# Nanobody design review: Methyltransferase type 12 domain-containing protein

The target is the Methyltransferase type 12 domain-containing protein from Actinocatenispora rupis.

Target sequence: MPDTLFVTECFRTHRSTGALVPSGRRLARALARPLRTGGSGEPRRYLEVGAGTGAVSRHLASLLGPDDTLDLVESNPRFAARLRADPVLRPYGGRVRLTEARVEDLGPGTYDGIVCGLPFANFHATEVTAILTGLLDRLTPGATLSYFSYVGLRRLGLLLAGAPEYTRLVEVEATLAGIRRRYEVGRGLVVGNVPPAWVHHLAPDRAAASPQRAVSTVPPPTGPTAAEPESVGT

Starting nanobody and first reference, numbered sequentially along the chain: QVQLVESGGGLVQAGGSLRLSCAASGFTFSLADVYWYRQAPGKEREWVAAIQADGDDTEYADSVKGRFTISRDNAKNTVYLQMNSLKPEDTAVYYCYVFLQEHYWGQGTQVTVSA

In silico complex, binder last:
């Protein structure tokens, strides 16, 4: 069964409590979770790729210490203009810096945490690979790259897509699954978001590929397994 | 390699309490949501509780709300399920679960609530 049944069941049981928090705020908090654990007293440099309208950017900025920096990358001129004028971001001065560019055109640099907001459903698999591996290579030791995907977006895309678009979406999801298999160290579900979202945390040197360590497997449950919450893709 | 090891199950009288533990390794525990599931004899596995990575948000199935409490200790890489006011219908194998690149389940721990 696709993982949408698992996520739907979690959302169904969750909805009776009526926990209403603005969707962007819960998602931003989940994406930023590794950045909070990285505070060590040393100056930290953070990156957000695909900053969009700044919902996540404003939260990330609020986590900065006095010597920390946040670089924002946004290729859309309208979003970039909005970010430059954002009344919450502007007081940070030089600690929050915007580059109007594609992520592929970023200059050199390393980061103590990266958040990626790019809509991978709109990309080709080769672009997704290049972007994510490039961002992983920019991480300092112990740092993480975080991204999100909306629950059910792949299923909606499959219902609406023609054959070429379907093939592309399948290839993108396969690419993301491969990257998660190699690098994923944490994951969370944001159920208060509409639509709900998975947040994925990647680390560049996950030692899961060792054949010796693969022997210690957890047996599958006996009996039918509930829907798998995965492969929501982009 | 991801490992989840449950403990703390056993036989208890109705109205009693048990505390389950799930020791985790092989991933960054502080960055992963953790879930408890249970499976009663002859029934589908069902969700019981969830706790977000940093412990700020918890959620419960309606059938256990007010009686069960999920918590975590990130320093010990351990999730707990405190089960109070136990009923015979709580009898099940309880599983710790995380969803990362794969579905990871513990071996399960048996909880039996006698009338």
């Amino acid at each position: 069964m696709p993982d949408t049944l698992f996520v739907t069941e979690c959302f169904r049981t969750h909805r009776s409590t009526g926990a209403l928090v603005p969707s962007g705020r819960r998602l931003a908090r989940a994406l930023a979770r590794p950045l909070r654990t990285g505070g060590s007293g040393e100056p930290r440099r953070y990156l957000e790729v695909g900053a969009g309208t700044g919902a996540v950017s404003r939260h990330l900025a609020s986590l900065l210490g006095p010597d920390d920096t946040l670089d924002l990358v946004e290729s859309n001129p309208r979003f970039a203009a909005r970010l430059r004028a954002d009344p919450v971001l502007r007081p940070y001065g030089g600690r929050v810096r915007l580059t109007e560019a594609r992520v592929e055109d970023l200059g050199p640099g390393t980061y103590d945490g990266i958040v990626c907001g790019l809509p991978f459903a709109n990309f080709h698999a080769t672009e997704v690979t290049a972007i994510l591996t490039g961002l992983l290579d920019r991480l300092t030791p112990g740092a993480t790259l975080s991204y999100f995907s909306y629950v059910g977006l792949r299923r909606l895309g499959l219902l609406l897509a023609g054959a070429p678009e379907y093939t592309r979406l399948v290839e993108v999801e396969a690419t993301l699954a491969g990257i998660r298999r190699r690098y994923e160290v944490g994951r969370g579900l944001v159920v208060g978001n509409v639509p709900p979202a998975w947040v994925h945390h990647l680390a560049p040197d996950r030692a899961a590929a060792s054949p010796q360590r693969a022997v210690s497997t957890v047996p599958p449950p006996t009996g039918p397994t509930a829907a798998e919450p995965e492969s929501v893709g982009t | 390699q991801v490992q989840l090891v449950e403990s703390g199950g056993g036989l208890v009288q109705a109205g009693g309490s048990l505390r389950l533990s799930c020791a985790a390794s092989g991933f960054t525990f502080s960055l992963a949501d953790v879930y408890w599931y249970r499976q009663a004899p002859g029934k589908e596995r069902e969700w019981v509780a969830a706790i977000q990575a940093d412990g700020d948000d918890t959620e419960y199935a309606d059938s256990v709300k007010g009686r069960f409490t999920i918590s975590r200790d990130n320093a010990k890489n351990t999730v707990y399920l405190q089960m109070n006011s136990l009923k015979p219908e709580d009898t099940a194998v309880y599983y710790c679960y995380v969803f990362l690149q794969e579905h990871y389940w513990g071996q399960g721990t048996q909880v039996t609530v006698s009338a």

All structures and binding effects here are model predictions, and experiments might show something different.

## D33Q

The prediction for D33Q, in CDR1, is that it greatly reduces binding. The binder's Asp33 pairs backbone to backbone with target Arg187, rests against Gly188 and hydrogen-bonds to the backbone of Leu189. With Gln33, the binder cannot be placed reliably. Glutamine is longer and uncharged, so the loss suggests that this target strand suits a short hydrogen-bond acceptor.

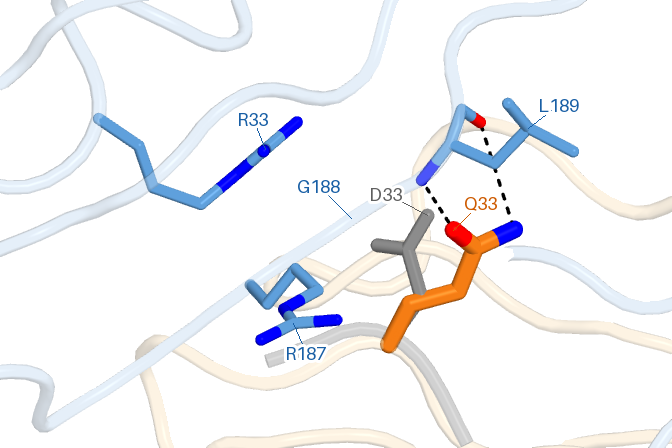
D33Q, with the old side chain in gray, the new one in orange, and target Arg33, Arg187, Gly188 and Leu189 in blue. Only one of the repeated predictions is pictured each time, with dashes for its possible hydrogen bonds; the description keeps to bonds found in a majority of the models.

## D54S

Swap in D54S, in CDR2, and the nanobody ends up a far weaker predicted binder. In the reference, Asp54 lies against target Arg33 and forms a salt bridge with it. Serine has neither the charge nor the reach of aspartate, which may be why the variant settles into no convincing binding mode.

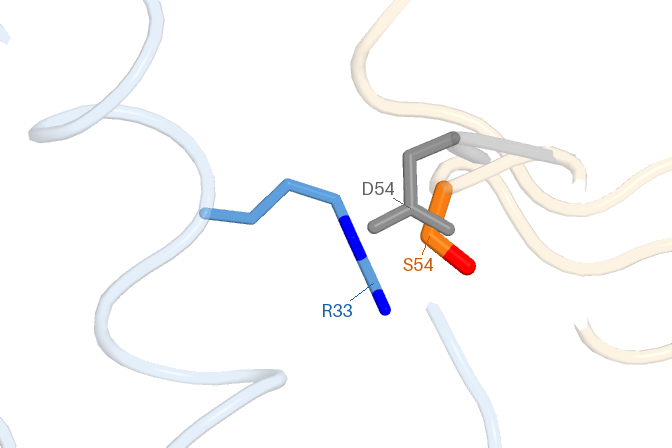
D54S beside target Arg33, with the variant laid onto the reference pose.

## L31Y

The L31Y variant is expected to bind much less strongly. Leu31, in CDR1, nestles among target Arg33, Pro34 and His201 while its backbone hydrogen-bonds to that of Arg187. No dependable complex emerges with tyrosine. Its larger, rigid ring plausibly overfills the space and disturbs the backbone pairing.

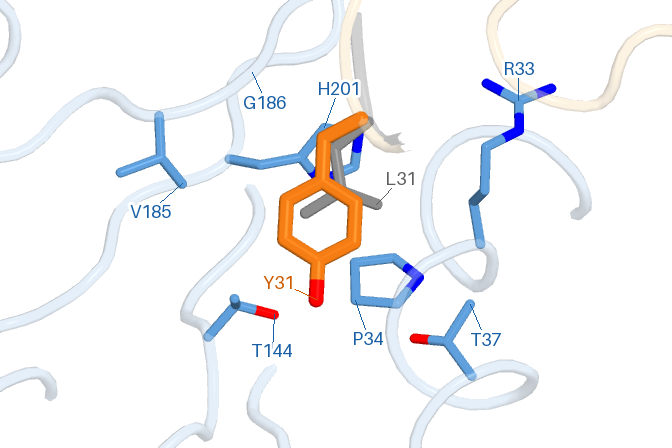
L31Y laid onto the reference pose, among target residues including Arg33, Pro34 and His201.

## F99M

Consider F99M, in CDR3, which leaves predicted binding about where it is. Phe99 leans on target Arg187 and Trp198, and Met99 keeps both partners while also reaching Asp3. A flexible hydrophobic side chain appears able to stand in for the ring. The added contact brings no clear advantage, and the reference keeps Phe99.

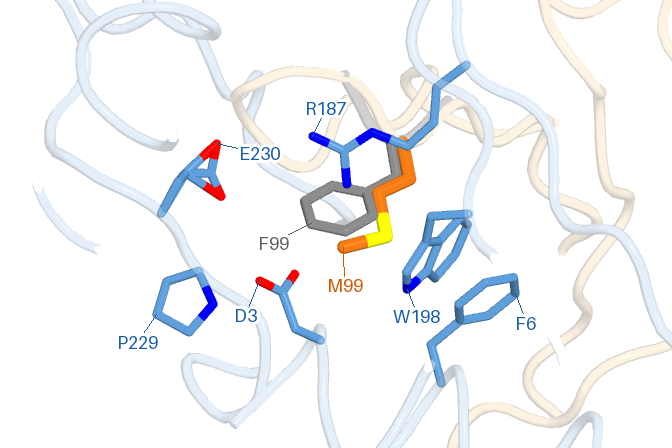
F99M with nearby target residues, including Asp3, Arg187 and Trp198.

## F27W and Y97K

The modelled effect of F27W with Y97K is that binding gets weaker. In CDR1, residue 27 only grazes target Val185 with either ring, and in CDR3 neither Tyr97 nor Lys97 holds a lasting target contact.

The binder nevertheless shifts. Its Gln101 gains a hydrogen bond to the backbone of target Glu184, but its Tyr37 and Glu59 stop packing against target Phe6 and His14, respectively. The cost seems indirect and cannot be assigned to either substitution.

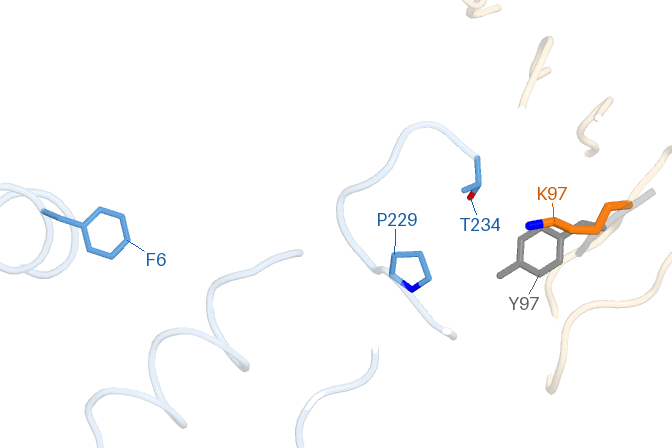
Y97K with target Phe6, Pro229 and Thr234.

## G26S and Y97N

The binder with G26S and Y97N is predicted to underperform the reference by a wide margin. Neither Gly26 in CDR1 nor Tyr97 in CDR3 consistently touches the target, yet the variant has no trustworthy placement. The contacts do not explain this. Altered loop shape is one possibility, since glycine permits unusual backbone angles and tyrosine can support neighboring residues.

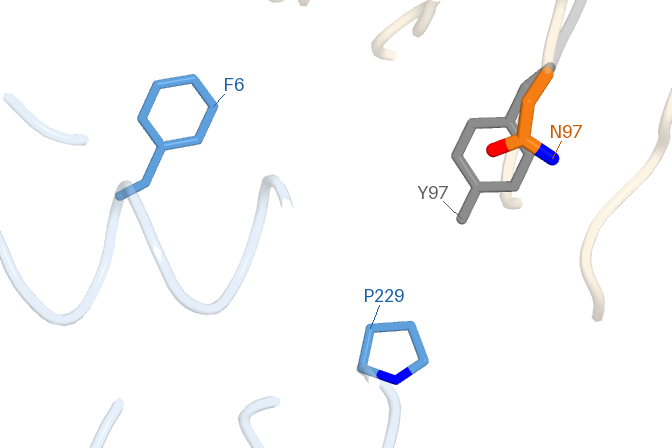
Y97N with target Phe6 and Pro229.

## F99L and L100G

For F99L with L100G, both in CDR3, the predicted call is sharply reduced binding. The binder's Phe99 contacts target Arg187 and Trp198, while its Leu100 lies over Gly186 and Arg187 and hydrogen-bonds to the latter through its backbone. The variant does not dock reliably. Shrinking two adjacent hydrophobic residues may strip away packing and loosen the loop, though their separate effects are unknown.

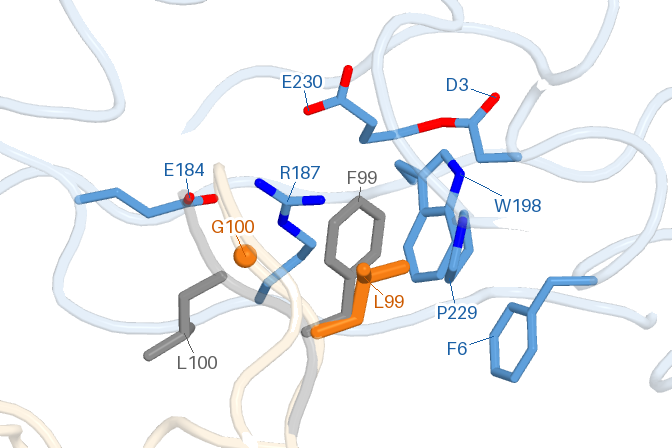
F99L and L100G laid onto the reference pose, near target residues including Glu184, Arg187 and Trp198.

## E59L

Put E59L into CDR2 and the nanobody comes out as a much weaker binder in the model. Glu59 both touches and hydrogen-bonds to target His14. Leucine offers bulk but no side-chain hydrogen bonding, and the variant's position on the target becomes uncertain. This patch appears to need a polar partner.

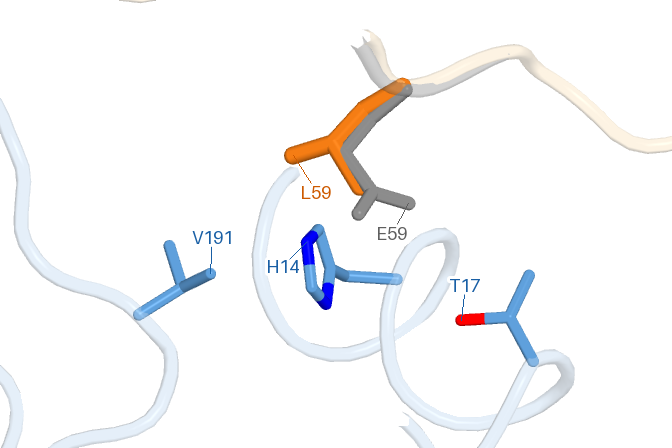
E59L laid onto the reference pose, with target His14, Thr17 and Val191.

## V34M and F99Y

The variant with V34M and F99Y is predicted to bind more strongly. Residue 34, in CDR1, makes no persistent target contact as valine or methionine, and Tyr99 meets target Arg187 and Trp198 just as Phe99 does. The binder moves, but the contacts leave the gain unexplained. Methionine might adjust internal packing, or the tyrosine hydroxyl might suit the polar surroundings, and neither can be credited alone. Both substitutions carry forward into the new reference.

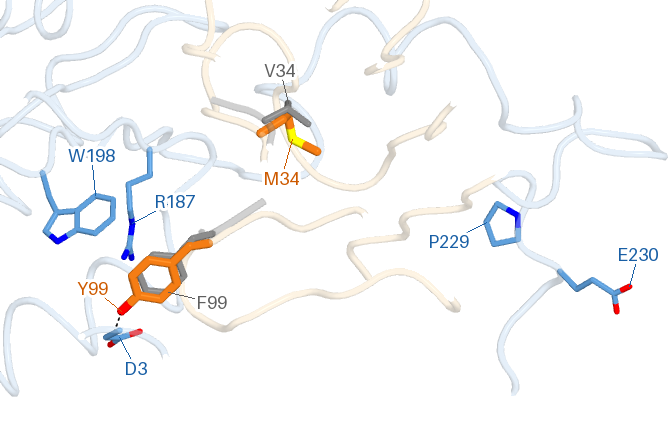
F99Y and V34M, with target residues including Asp3, Arg187 and Trp198.

## T28I

Consider T28I, in CDR1, which worsens computed binding. Like threonine, Ile28 sits against target Val185 and shares a backbone hydrogen bond with it. The pose changes, however, and the binder's Leu100 loses its packing against target Arg187. Replacing a hydroxyl with a larger nonpolar group may nudge the binder out of its better fit. Thr28 stays.

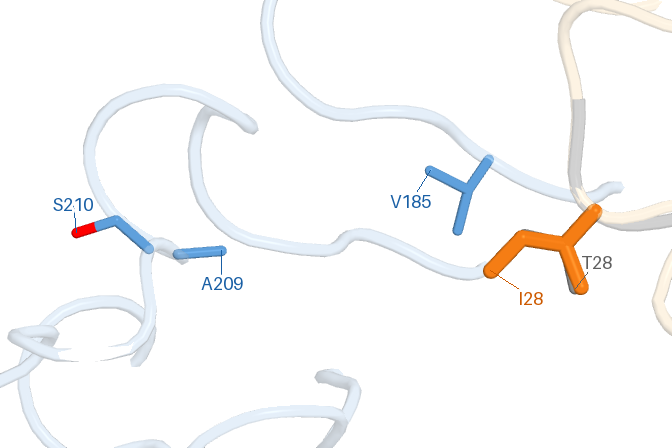
T28I with target Val185, Ala209 and Ser210.

## Q101G

The expected effect of Q101G, in CDR3, is that binding gets stronger. Gly101 gives up the glutamine's contact with target Arg181 but keeps the backbone hydrogen bond to Glu184. As the binder resettles, its Phe27 gains packing against target Val185, and its Tyr35 and Trp47 against target Phe6. In exchange, its Ala53 and Asp54 no longer rest on target Arg33, nor its Tyr99 on target Trp198.

Glycine's small size and backbone freedom may allow a better overall seating. Q101G joins V34M and F99Y in the reference.

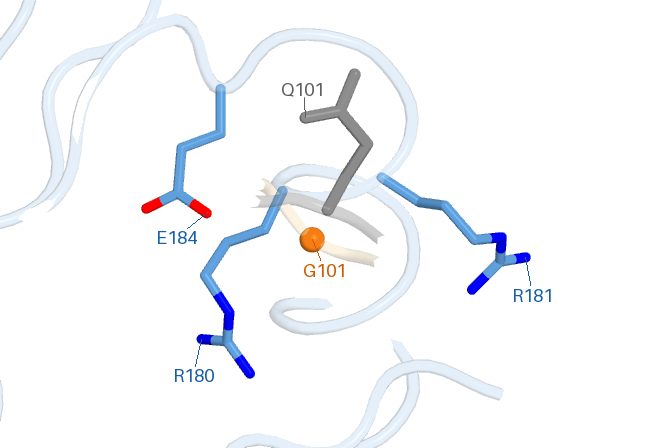
Q101G with target Arg180, Arg181 and Glu184, the old binder laid onto the new pose.

## G101D

The binder with G101D falls short of the reference in predicted binding. Asp101 keeps the backbone hydrogen bond to target Glu184, touches Arg180 and Arg181, and forms a salt bridge with Arg206.

The accompanying shift restores some contacts, including binder Tyr99 with target Trp198. It also separates binder Phe27 from target Val185 and binder Tyr97 from target Pro2, and breaks the hydrogen bond from binder Glu59 to target Thr13. The local charge match apparently fails to repay those losses, and Gly101 stays.

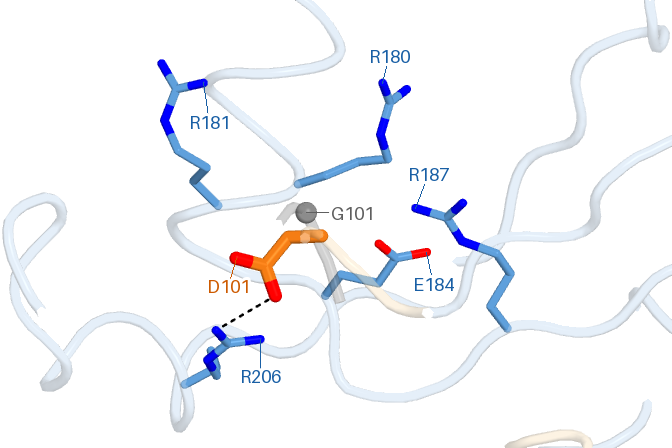
G101D with target Arg180, Arg181, Glu184, Arg187 and Arg206.

## A32D and E59L

The prediction for A32D with E59L is a large drop in binding. Ala32, in CDR1, only brushes target Gly186 and Arg187. The binder's Glu59 now lies against target Cys10 and His14 and hydrogen-bonds to Thr13 and His14. The variant yields no credible complex. Given the earlier E59L result, losing those hydrogen bonds could be enough, so the effect of Asp32 remains unknown.

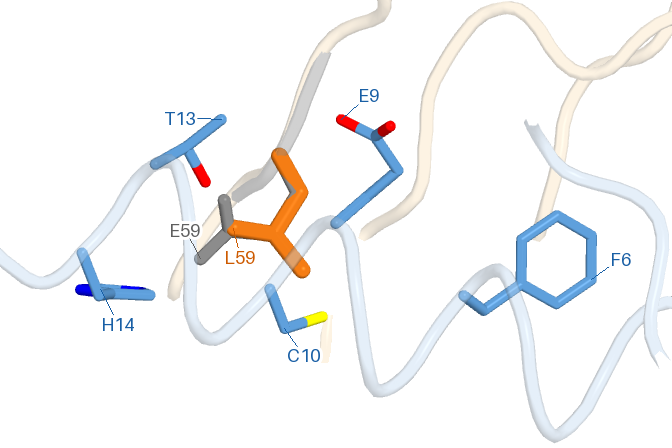
E59L laid onto the reference pose, with target Phe6, Glu9, Cys10, Thr13 and His14.

## A32I and H103S

Swap in A32I and H103S and the modelled binder ends up far weaker. Its Ala32 sits just off target Gly186 and Arg187, while His103, in CDR3, rests against target Met1 and Pro2. The variant has no well-defined placement. Isoleucine could crowd the backbone pairing on either side of it, serine could forfeit the contact with the target's N-terminus, or both could contribute.

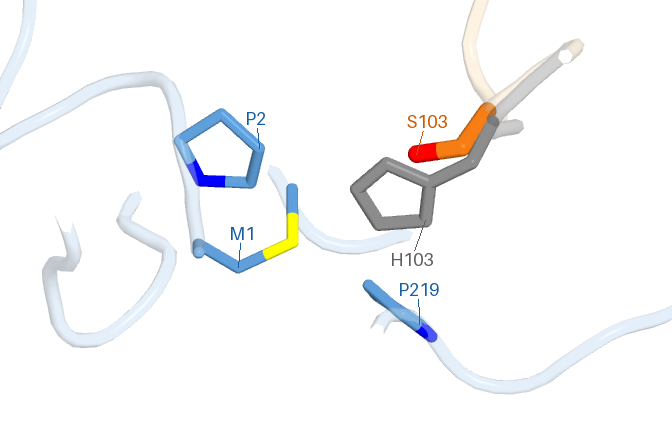
H103S laid onto the reference pose, with target Met1, Pro2 and Pro219.

## D57R

The D57R variant is predicted to bind far less strongly. In the reference, Asp57 of CDR2 touches target His14 and forms a salt bridge with Arg26. With Arg57, no reliable arrangement is found. The likely reason is that a long, positive side chain replaces attraction to target Arg26 with repulsion.

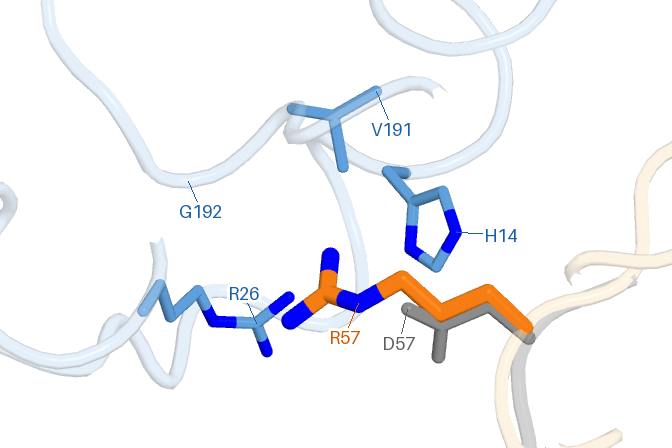
D57R laid onto the reference pose, with target His14, Arg26, Val191 and Gly192.

## Y97N and L100F

Consider Y97N with L100F, a CDR3 pair that lowers predicted binding. Asn97 loses the tyrosine's contact with target Pro2. Phe100 keeps leucine's packing along target Glu184, Val185 and Gly186 and adds Arg187, but lacks the backbone hydrogen bond to Arg206.

The binder shifts so that its Ala53 and Asp54 meet target Arg33, with Asp54 also forming a salt bridge to target Arg36. Meanwhile, binder Phe27 leaves target Val185, and binder Glu59 loses its packing against target Cys10 and its hydrogen bond to Thr13. The exchange appears unfavorable, though neither substitution is isolated.

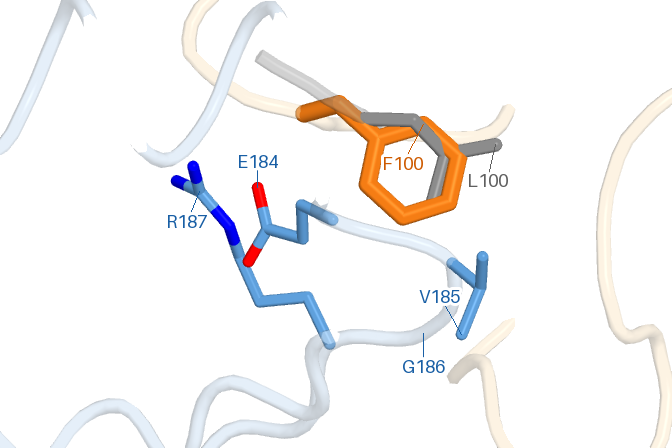
L100F with target Glu184, Val185, Gly186 and Arg187, the old binder laid onto the new pose.

## Y97S

The computed effect of Y97S is that binding gets weaker. The binder's Tyr97 lies against target Pro2, a typically favorable pairing of aromatic and proline rings, whereas Ser97 holds no stable contact. Three interactions elsewhere also go: binder Glu59's hydrogen bond to target Thr13, binder Leu100's backbone hydrogen bond to target Arg206, and binder Glu102's packing against target Arg181. Tyrosine may therefore brace CDR3 as well as touch the target, which would also fit the paired variants carrying Lys97 or Asn97.

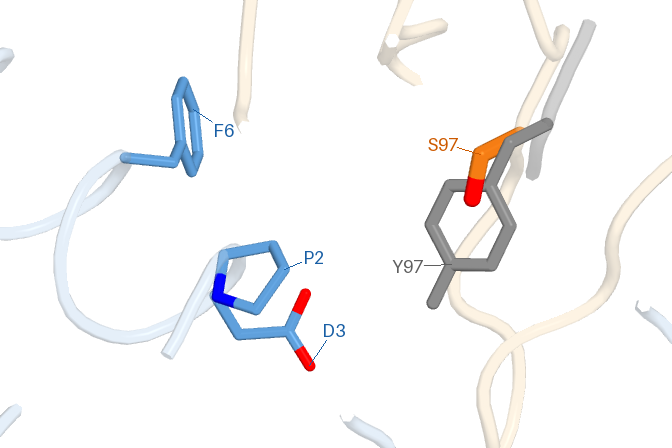
Y97S with target Pro2, Asp3 and Phe6.

## V34M, F99Y and Q101G together

The best design overall carries V34M, F99Y and Q101G. It ranks far above the start in predicted binding, and its interface is modelled with confidence.

Final sequence: QVQLVESGGGLVQAGGSLRLSCAASGFTFSLADMYWYRQAPGKEREWVAAIQADGDDTEYADSVKGRFTISRDNAKNTVYLQMNSLKPEDTAVYYCYVYLGEHYWGQGTQVTVSA

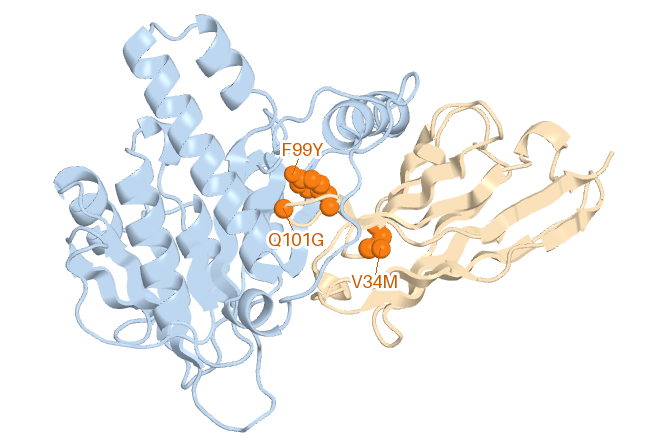
The whole final complex, with the target in pale blue, the binder in pale orange, and the side chains that differ from the start as orange spheres.

## What the predictions favor

The predictions favor a binder whose CDR1 pairs with the target strand from Val185 to Leu189, using the backbones of Thr28, Leu31 and Asp33. The preferred side chains are small and polar at 28, medium-sized and aliphatic at 31, and short and acidic at 33. A larger replacement fares worse at each. Alanine is the cautious choice at 32, although its replacements appear only in pairs.

In CDR2, the model favors acidic residues: Asp57 opposite target Arg26, and Glu59 opposite target Thr13 and His14. It disfavors a positive charge at 57 and a hydrophobic side chain at 59. The binder's Asp54 matters in the starting pose and is worth retaining, although it has no steady contact in the final one.

In CDR3, the favored pattern is aromatic Tyr97 against target Pro2, a large side chain at 99 against target Arg187, Leu100 along the strand, and glycine at 101. Tyrosine fills position 99 in the best design, alongside Met34, while methionine at 99 roughly matches phenylalanine. The binder's Tyr35 and Trp47 cover target Phe6, and its His103 covers target Met1 and Pro2, though no variant isolates these contributions.

The predictions argue against trimming Tyr97, shrinking positions 99 and 100 together, or adding a salt bridge at 101 at the expense of the wider fit.